# Editing a nanobody against GspH

The target was the type II transport protein GspH from Acinetobacter stercoris.

Target sequence: MYRQEMNKIYQTIKHDIVFAKINALSQHQNIIICPSENFLICENNYWHKGMLIFVDKNMNKERDSTEKILLSSKTNLKYGTLIWKGFGNDQVLRFRSDNGLPLDSNGTFHYSAKDPDYSLNIYVSRMAQTRFEKTGK

Starting nanobody, numbered sequentially along the chain: QVQLAESGGGLVQPGGSLRLSCSASGGISKFKVMGWYRQAPGKQRELVASILVDDPSLTNYADSVKGRFTISRDNVEKRVYLEMNNLKPEDTAVYYCNARKSSNRYWGQGTQVTVSS

Predicted structure:
């Protein structure tokens, strides 16, 4: 079960990054990825429960009732925690409307499993490319 | 300062219905999101339903309860409701009201729902 969750979290994050990039370009709108358990607003420190992907019309990096939700991605991790470490202290990734890129939102997701052999760093580049590195041992 | 109180739990047969109510001291207009969570013995607390206070047409449900449960709120009457229909034994849990304001989370004491024949 640990290996399955480790693999799934990487694939989920990779998918959501590509989804956000494509939608930022196709809709010509800023797109936010943020953590959320309630899937209505962003909730810092809840990456292990889920991610909310929405259109950010007013550039405030918070979801309001006028901002369209594009995807609710359930992570619901059972064997570990997930922390985002990016530029600044914000727990959001913003994909720019003009190029679809997270130029100010590159960073690393740290997946820390209860069994550290199944822990990952998941790197997100300024070009919205993802790669991972096991951190166990 | 903020107090949430749940009511409406109880024992019900499979296929039955219950309506949970959550009240907040000072009303709910100060919160951004309210919701219901549940916790069965030996399991993690899980989200059941959430509602945006400023626009109650915007709701979210756990997959396991979609089509059976409905979250709603009273206009300016300080309450959030969870209508639970077609209840199943798997719905047995302590149900908690939750409210969000900025980074703060507020929890009620919980109400027991038991679905058993």
């Amino acid at each position: 079960m640990y290996r399955q969750e480790m693999n799934k979290i990487y694939q989920t994050i990779k998918h959501d990054i590509v989804f956000a990039k494509i939608n930022a370009l196709s809709q010509h709108q800023n797109i936010i990825i943020c953590p959320s358990e309630n899937f209505l607003i962003c909730e810092n420190n809840y990456w292990h429960k889920g991610m909310l992907i929405f259109v950010d019309k007013n550039m405030n990096k918070e979801r309001d009732s006028t901002e369209k939700i594009l995807l609710s991605s359930k992570t619901n991790l059972k064997y570990g925690t997930l922390i985002w470490k990016g530029f600044g202290n914000d727990q959001v990734l913003r994909f720019r409307s003009d190029n679809g890129l997270p130029l100010d939102s590159n960073g690393t997701f740290h997946y820390s499993a209860k069994d550290p052999d199944y822990s990952l760093n998941i790197y997100v580049s300024r070009m919205a490319q993802t790669r991972f590195e096991k951190t166990g041992k | 300062q903020v107090q949430l109180a749940e009511s409406g739990g109880g024992l019900v047969q499979p296929g039955g219905s219950l309506r949970l109510s959550c009240s907040a001291s000072g009303g709910i207009s100060k919160f951004k999101v309210m919701g219901w969570y549940r916790q069965a013995p030996g399991k993690q607390r899980e989200l059941v339903a959430s509602i945006l206070v400023d626009d109650p047409s915007l709701t979210n449900y756990a997959d396991s309860v979609k089509g059976r449960f409905t979250i709603s709120r009273d206009n300016v009457e300080k309450r959030v409701y969870l209508e639970m229909n077609n209840l199943k034994p798997e719905d047995t849990a302590v149900y908690y009201c939750n409210a969000r304001k900025s980074s703060n989370r507020y929890w009620g004491q919980g109400t027991q729902v038991t679905v058993s024949s």

All structures and changes in binding described here were computed, and none was measured.

## 1. Positions 32 and 51

With K to R at position 32 and I to F at position 51, binding was predicted to be poorer than that of the starting design. In the binder's CDR1, K32 had rested on the target's I41 and formed a salt bridge with its E62, while I51 in CDR2 only grazed the target's L40. The mutant could not be placed reliably, so contacts offered no explanation.

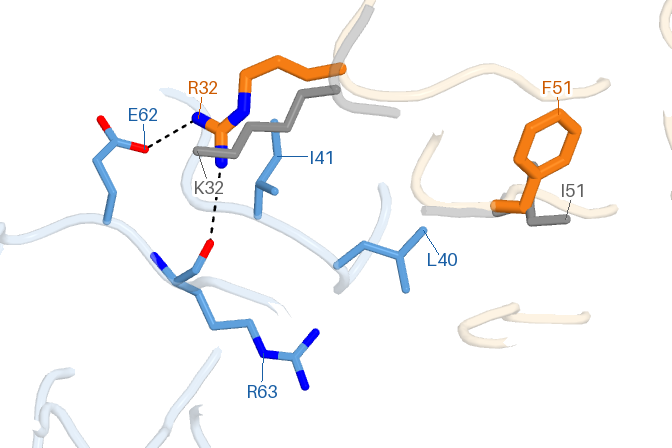
K to R at position 32 and I to F at position 51 near the target's L40, I41 and E62, with old side chains gray, new ones orange and target residues blue. Each close-up shows one of several predicted models, with close polar atoms joined by dashes; the text counts only contacts that most of the models share.

## 2. Positions 50 and 58

Once S to L at position 50 and L to I at position 58 were in CDR2, predicted affinity was far lower. The binder's S50 had hydrogen-bonded to the backbone of the target's N38, and L58 had lain against the target's S65. No dependable pose emerged, though losing the small serine and its hydroxyl was a plausible cost.

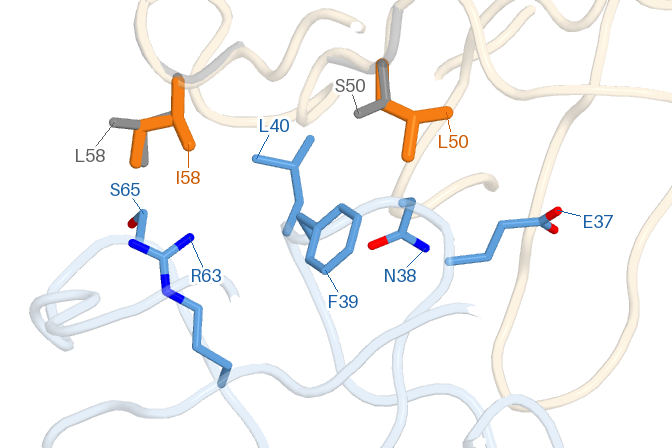
S to L at position 50 and L to I at position 58, overlaid on the earlier pose, near the target's N38, L40 and S65.

## 3. Positions 33, 51 and 59

The predicted effect of V to Y at position 33, I to V at position 51 and T to E at position 59 was much weaker binding. The binder's V33, in CDR1, had nestled against the target's N38, L40 and I41, whereas I51 and T59 in CDR2 only brushed L40. Tyrosine may have been too large for valine's place, but the pose was too uncertain to tell.

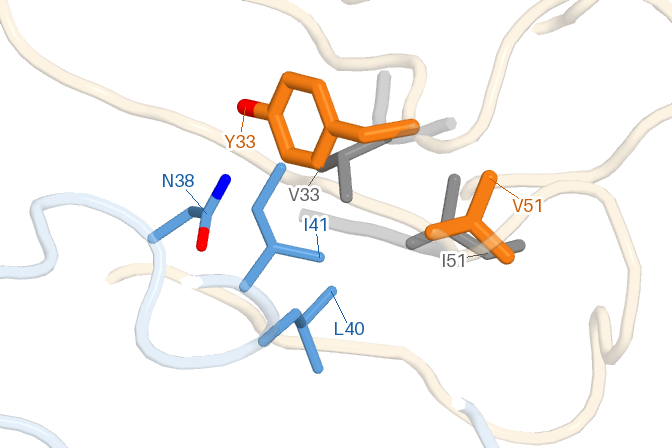
V to Y at position 33 and I to V at position 51, with the target's N38, L40 and I41.

## 4. Positions 54 and 58

Together, D to E at position 54 and L to E at position 58 greatly improved predicted binding. The binder's D54 had made no lasting contact, but the longer E54 just reached the target's D64 and S65. E58 exchanged leucine's contact with S65 for a salt bridge to the target's R63. Reach and charge pairing could both have helped on this polar loop. The mutant became the current lead, carrying both glutamates forward.

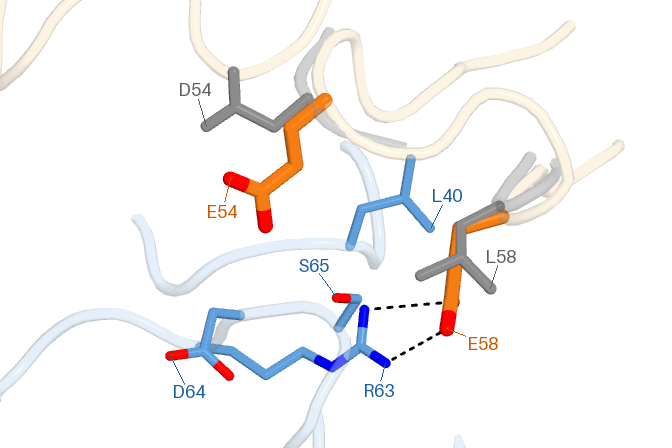
D to E at position 54 and L to E at position 58, beside the target's R63, D64 and S65.

## 5. Positions 54 and 58

Binding after E to I at position 54 and E to W at position 58 was predicted to be far worse than that of the current lead. The binder's I54 lost touch with the target. W58 gave up the salt bridge, spread over the target's R63, S65 and I69, and hydrogen-bonded to the S65 backbone. The binder's L47 and S50 also stopped packing against the target's N38. The broad ring apparently could not make up for these losses.

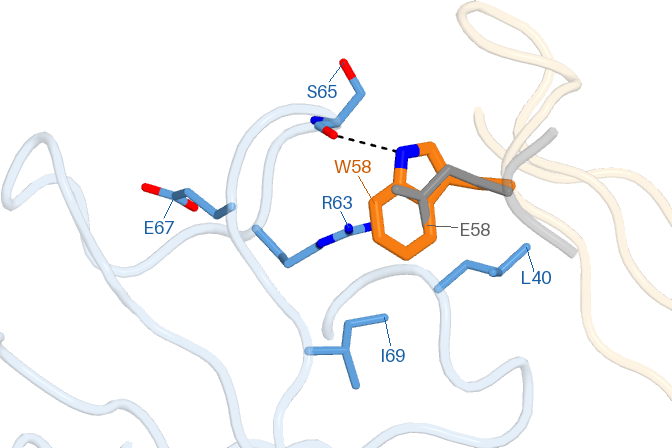
E to W at position 58, with the target's R63, S65 and I69.

## 6. Positions 32 and 51

If K to V at position 32 and I to W at position 51 were introduced, binding was expected to be poorer. The binder's V32 met the target's I41 as lysine had, and W51 still only skimmed L40. Elsewhere, framework residues Q44 and R45 gained hydrogen bonds to the target's L77 and K49, perhaps reflecting a shifted pose. The contacts did not account for the decline.

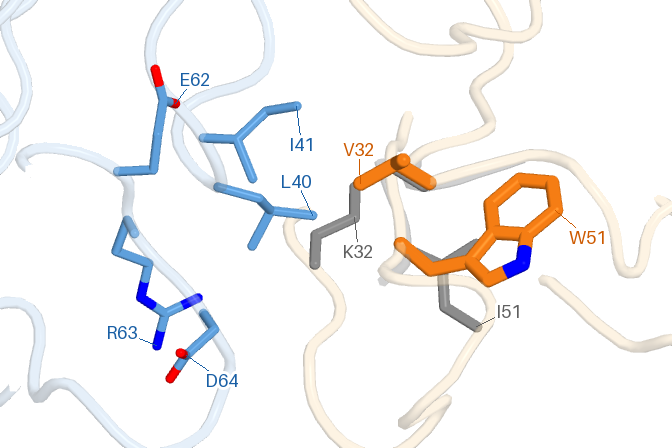
K to V at position 32 and I to W at position 51, near the target's L40, I41 and E62.

## 7. Positions 29, 54 and 58

With S to R at position 29, E to D at position 54 and E to L at position 58 in the sequence, computed affinity fell steeply. Position 29 of the binder held no stable contact either way. D54 no longer reached the target, and L58 returned to the target's S65 in place of the bridge to R63. This essentially undid mutant 4, supporting the value of the glutamates without separating them.

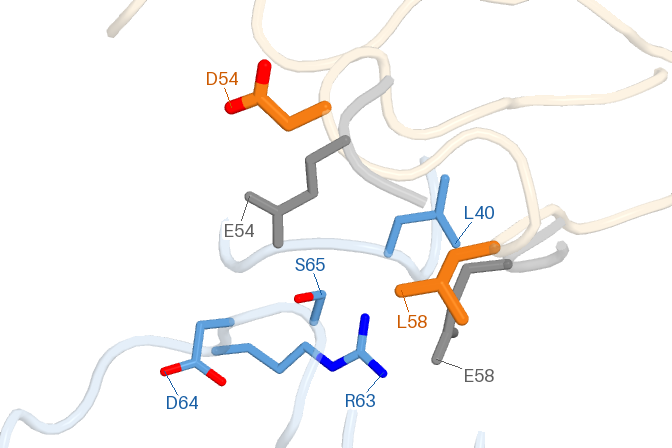
E to D at position 54 and E to L at position 58, beside the target's R63, D64 and S65.

## 8. Positions 58, 59 and 100

The expected result of E to Y at position 58, T to V at position 59 and R to A at position 100 was binding neither stronger nor weaker. The binder's Y58 lay against the target's S65 and hydrogen-bonded to its backbone, while V59 stayed marginal. In CDR3, A100 lost arginine's salt bridge to the target's E43. Giving up the bridges to both R63 and E43 suggested that neither was indispensable. The current lead was retained.

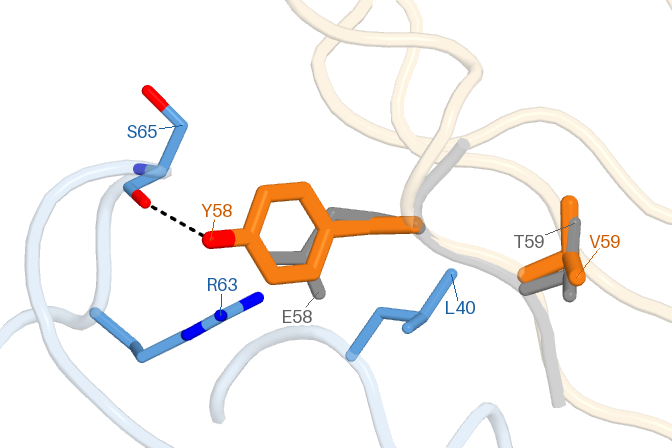
E to Y at position 58 and T to V at position 59, with the target's L40, R63 and S65.

## 9. Positions 50, 54 and 100

Combining S to L at position 50, E to R at position 54 and R to M at position 100 weakened modelled binding. The binder's L50 touched the target's N38 without serine's hydrogen bond, R54 found no steady partner, and M100 left the target's E43 for N38. Since alanine had been tolerated at position 100, the other two edits seemed the likelier causes.

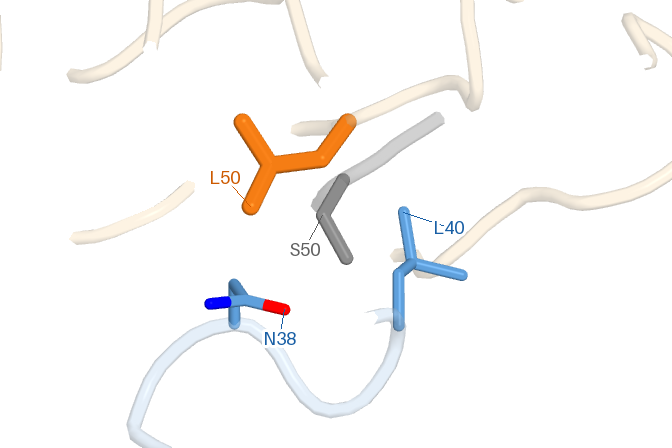
S to L at position 50, next to the target's N38 and L40.

## 10. Positions 54, 58 and 105

After E to Y at position 54, E to F at position 58 and R to Q at position 105, predicted binding was far below that of the current lead. In CDR3, the binder's R105 had formed a salt bridge with the target's E43 and both packed against and hydrogen-bonded to its Y46. No trustworthy pose was found, although, as in mutants 5 and 7, both CDR2 glutamates had been removed.

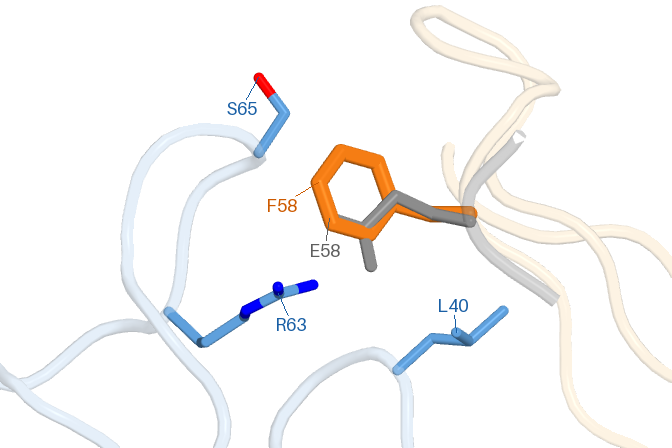
E to F at position 58, with the target's L40, R63 and S65.

## 11. Positions 50 and 59

Given S to H at position 50 and T to M at position 59, binding was expected to be poorer. The binder's H50 leaned on the target's N38 but lost the backbone hydrogen bond, and M59 remained peripheral. The binder's V33 and N60 came away from the target's N38 and L40, respectively, although E54 gained hydrogen bonds to S65. Again, a bigger residue at position 50 appeared to fit less well than serine.

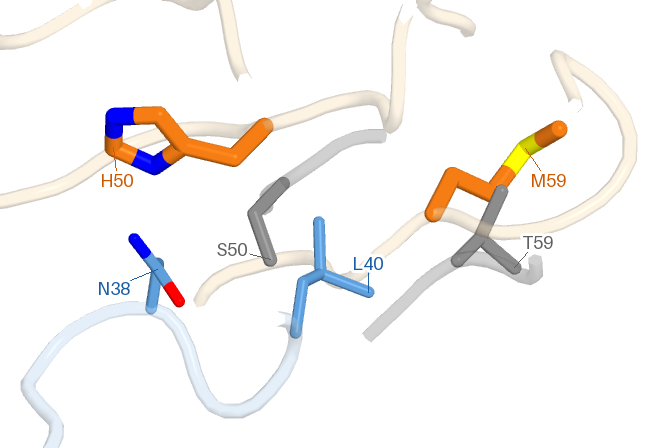
S to H at position 50 and T to M at position 59, near the target's N38 and L40.

## 12. Positions 100 and 105

Once R to Y at position 100 and R to Q at position 105 were in place, predicted affinity was about unchanged. Both of the binder's salt bridges to the target's E43 disappeared, but Y100 rested on I41 and E43, and Q105 hydrogen-bonded to E43 and Y46. Neutral packing and hydrogen bonding seemed able to stand in for charge here. Neither edit was kept.

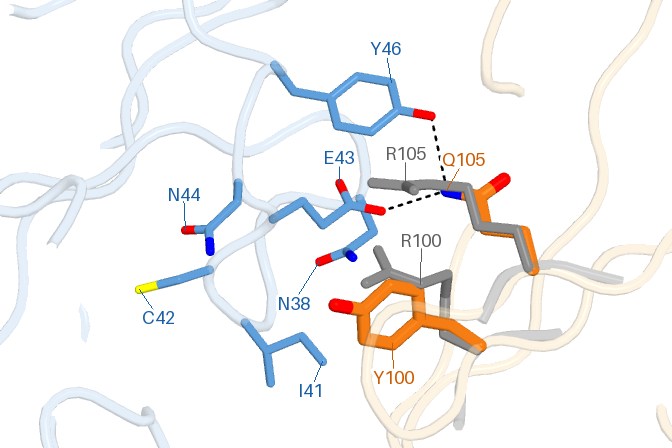
R to Y at position 100 and R to Q at position 105, with the target's I41, E43 and Y46.

## 13. Positions 58 and 100

The computed effect of E to L at position 58 and R to Y at position 100 was little change in binding, leaving the current lead in place. The binder's L58 traded the bridge to the target's R63 for contact with S65. Y100 covered the target's I41, C42 and E43 and hydrogen-bonded to the C42 backbone. The contrast with mutant 7 hinted that E54, retained here, mattered more than E58, although Y100 might have offset a loss.

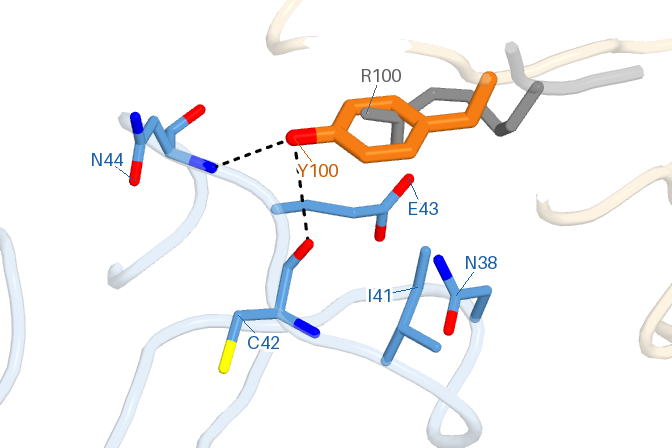
R to Y at position 100, beside the target's I41, C42 and E43.

## 14. Positions 31, 52 and 105

F to I at position 31, L to F at position 52 and R to Q at position 105 jointly improved predicted binding. In CDR2, the binder's L52 had packed only on the target's S65, whereas F52 spanned L40, I41, D64 and S65. Position 31 had no steady contact before or after, and Q105 kept just the hydrogen bond to the target's Y46. The binder's K32 regained its bridge to the target's E62, and E54 settled against D64.

A ring covering the hydrophobic L40 and I41 was the most plausible source of the gain, though it was not tested alone. All three edits passed into the current lead.

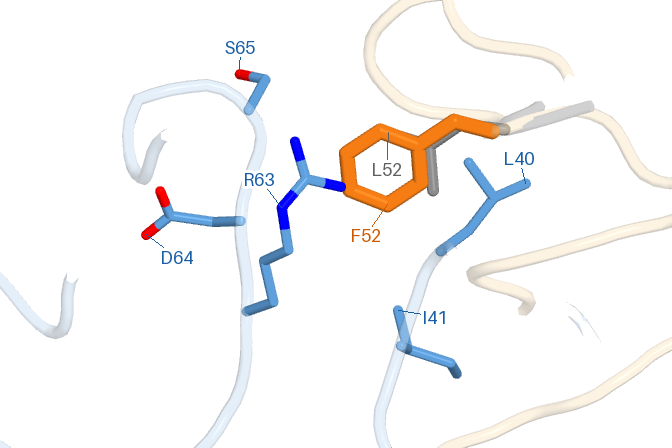
L to F at position 52, among the target's L40, I41, D64 and S65.

## 15. Positions 32 and 52

Binding after K to S at position 32 and F to L at position 52 was computed to be much worse than that of the current lead. The binder's S32 scarcely reached the target's I41 and lost the bridge to E62, while L52 fell back to S65 alone. Both edits uncovered I41, which probably contributed, and the binder's E54 also stopped packing on the target's D64.

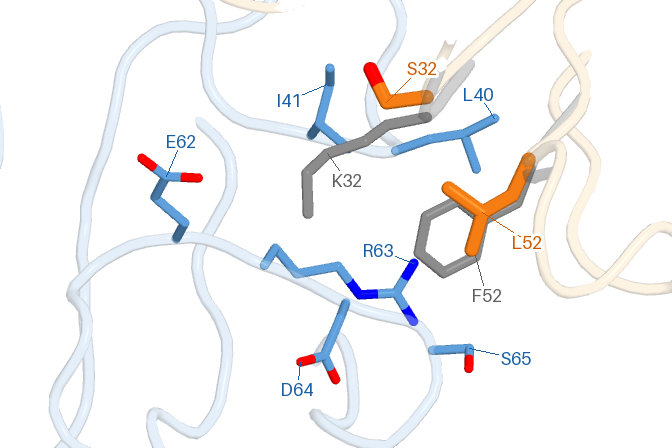
K to S at position 32 and F to L at position 52, with the target's L40, I41, E62 and S65.

## 16. Positions 52, 102 and 105

If F to D at position 52, S to K at position 102 and Q to Y at position 105 were made, binding was expected to be far poorer. The binder's D52 formed a salt bridge with the target's R63 and a hydrogen bond with S65, but abandoned L40 and I41. In CDR3, K102 lost serine's hydrogen bond to the target's E62, while Y105 bonded to E43 and lay against Y46. The new polar contacts seemed a poor exchange for hydrophobic cover.

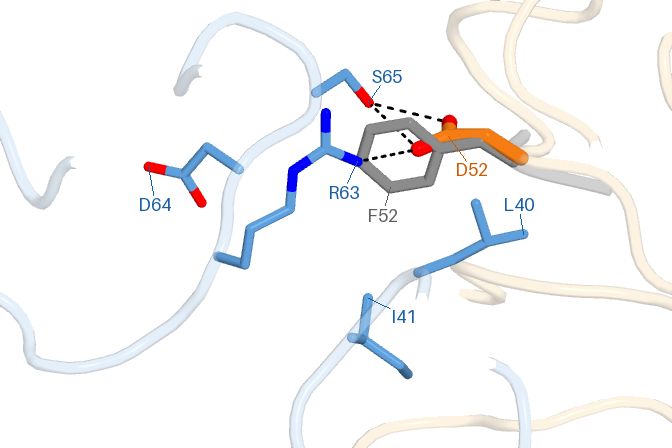
F to D at position 52, near the target's L40, I41, R63 and S65.

## 17. Positions 50, 52 and 100

With S to I at position 50, F to A at position 52 and R to T at position 100, modelled affinity was much lower. The binder's I50 packed against the target's N38 and L40 without the backbone hydrogen bond, A52 hardly reached L40, and T100 kept I41 but lost E43. As in mutant 16, the binder's E54 lost contacts with the target's D64 and S65, suggesting that F52 helped seat its neighbour.

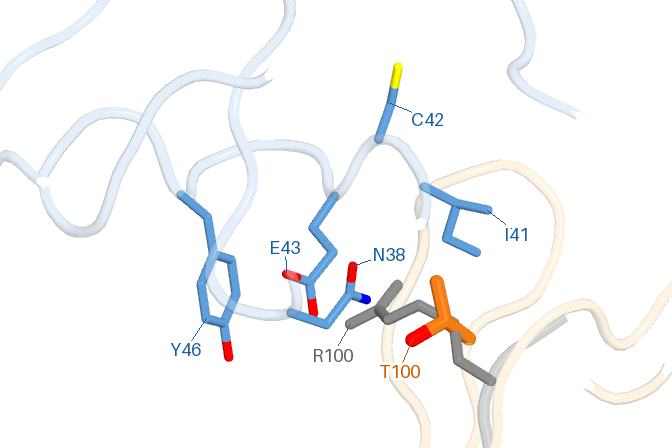
R to T at position 100, with the target's I41, E43 and Y46.

## 18. Positions 59 and 100

The effect of T to S at position 59 and R to F at position 100 was predicted to be weaker binding. The binder's S59 remained at the fringe of the target's L40, and F100 lay on I41 and E43 without the salt bridge. Since tyrosine and alanine had been tolerated there in other combinations, lost charge was an incomplete explanation. Packing also lapsed between the binder's L47, S50 and E54 and the target's E37, N38 and D64, respectively.

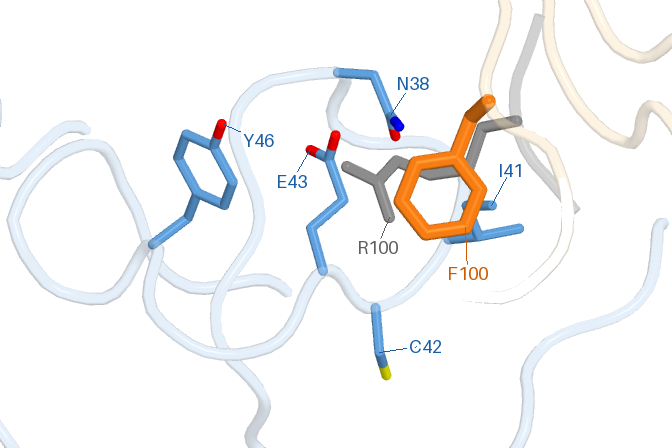
R to F at position 100, beside the target's I41, E43 and Y46.

## What the predictions favor

The best design was mutant 14, which carried I31, F52, E54, E58 and Q105. It was predicted to bind far better than the starting nanobody, with moderate confidence in the modelled interface.

Final sequence: QVQLAESGGGLVQPGGSLRLSCSASGGISKIKVMGWYRQAPGKQRELVASIFVEDPSETNYADSVKGRFTISRDNVEKRVYLEMNNLKPEDTAVYYCNARKSSNQYWGQGTQVTVSS

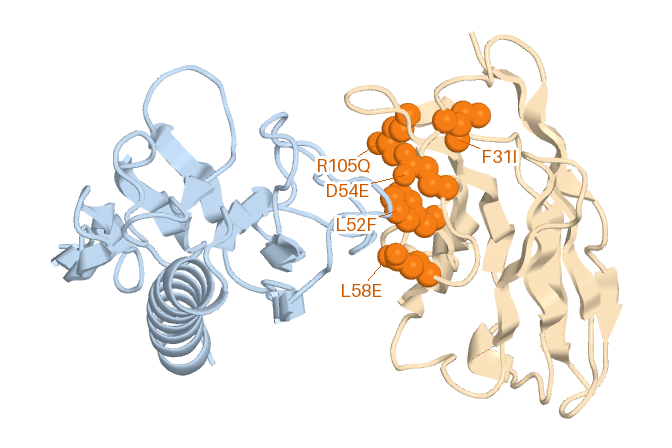
The whole final complex, with the target pale blue, the binder pale orange and side chains that differ from the start as orange spheres.

Most edits came in groups, so single-position preferences remained inferences. The predictions favored a binder that covered the target's L40 and I41 with V33, an aromatic ring at position 52 and the long side chain of K32, which could also pair with the target's E62. Beside these, they favored a small hydrogen-bonding serine at position 50 for the backbone of the target's N38.

Along the target's R63 to S65 loop, they favored glutamate at position 54, which hydrogen-bonded to S65 despite lying near the like-charged D64. Glutamate at position 58 suited the target's R63, but tyrosine or leucine was tolerated in mutants that kept E54.

CDR3 appeared more forgiving. Arginine or tyrosine at position 100 suited the target's I41 and E43, glutamine at position 105 sufficed for its Y46, and S102 bonded to its E62. In the framework, Y37 and L47 rested on the target's E37 and D63 paired with its K74, though none was varied.

The changes to avoid, on these predictions, were bulk at position 50 and possibly 33, a smaller or charged residue at 52, and replacement of K32 or E54. Extra bulk at the peripheral positions 51 and 59 brought no new packing of its own.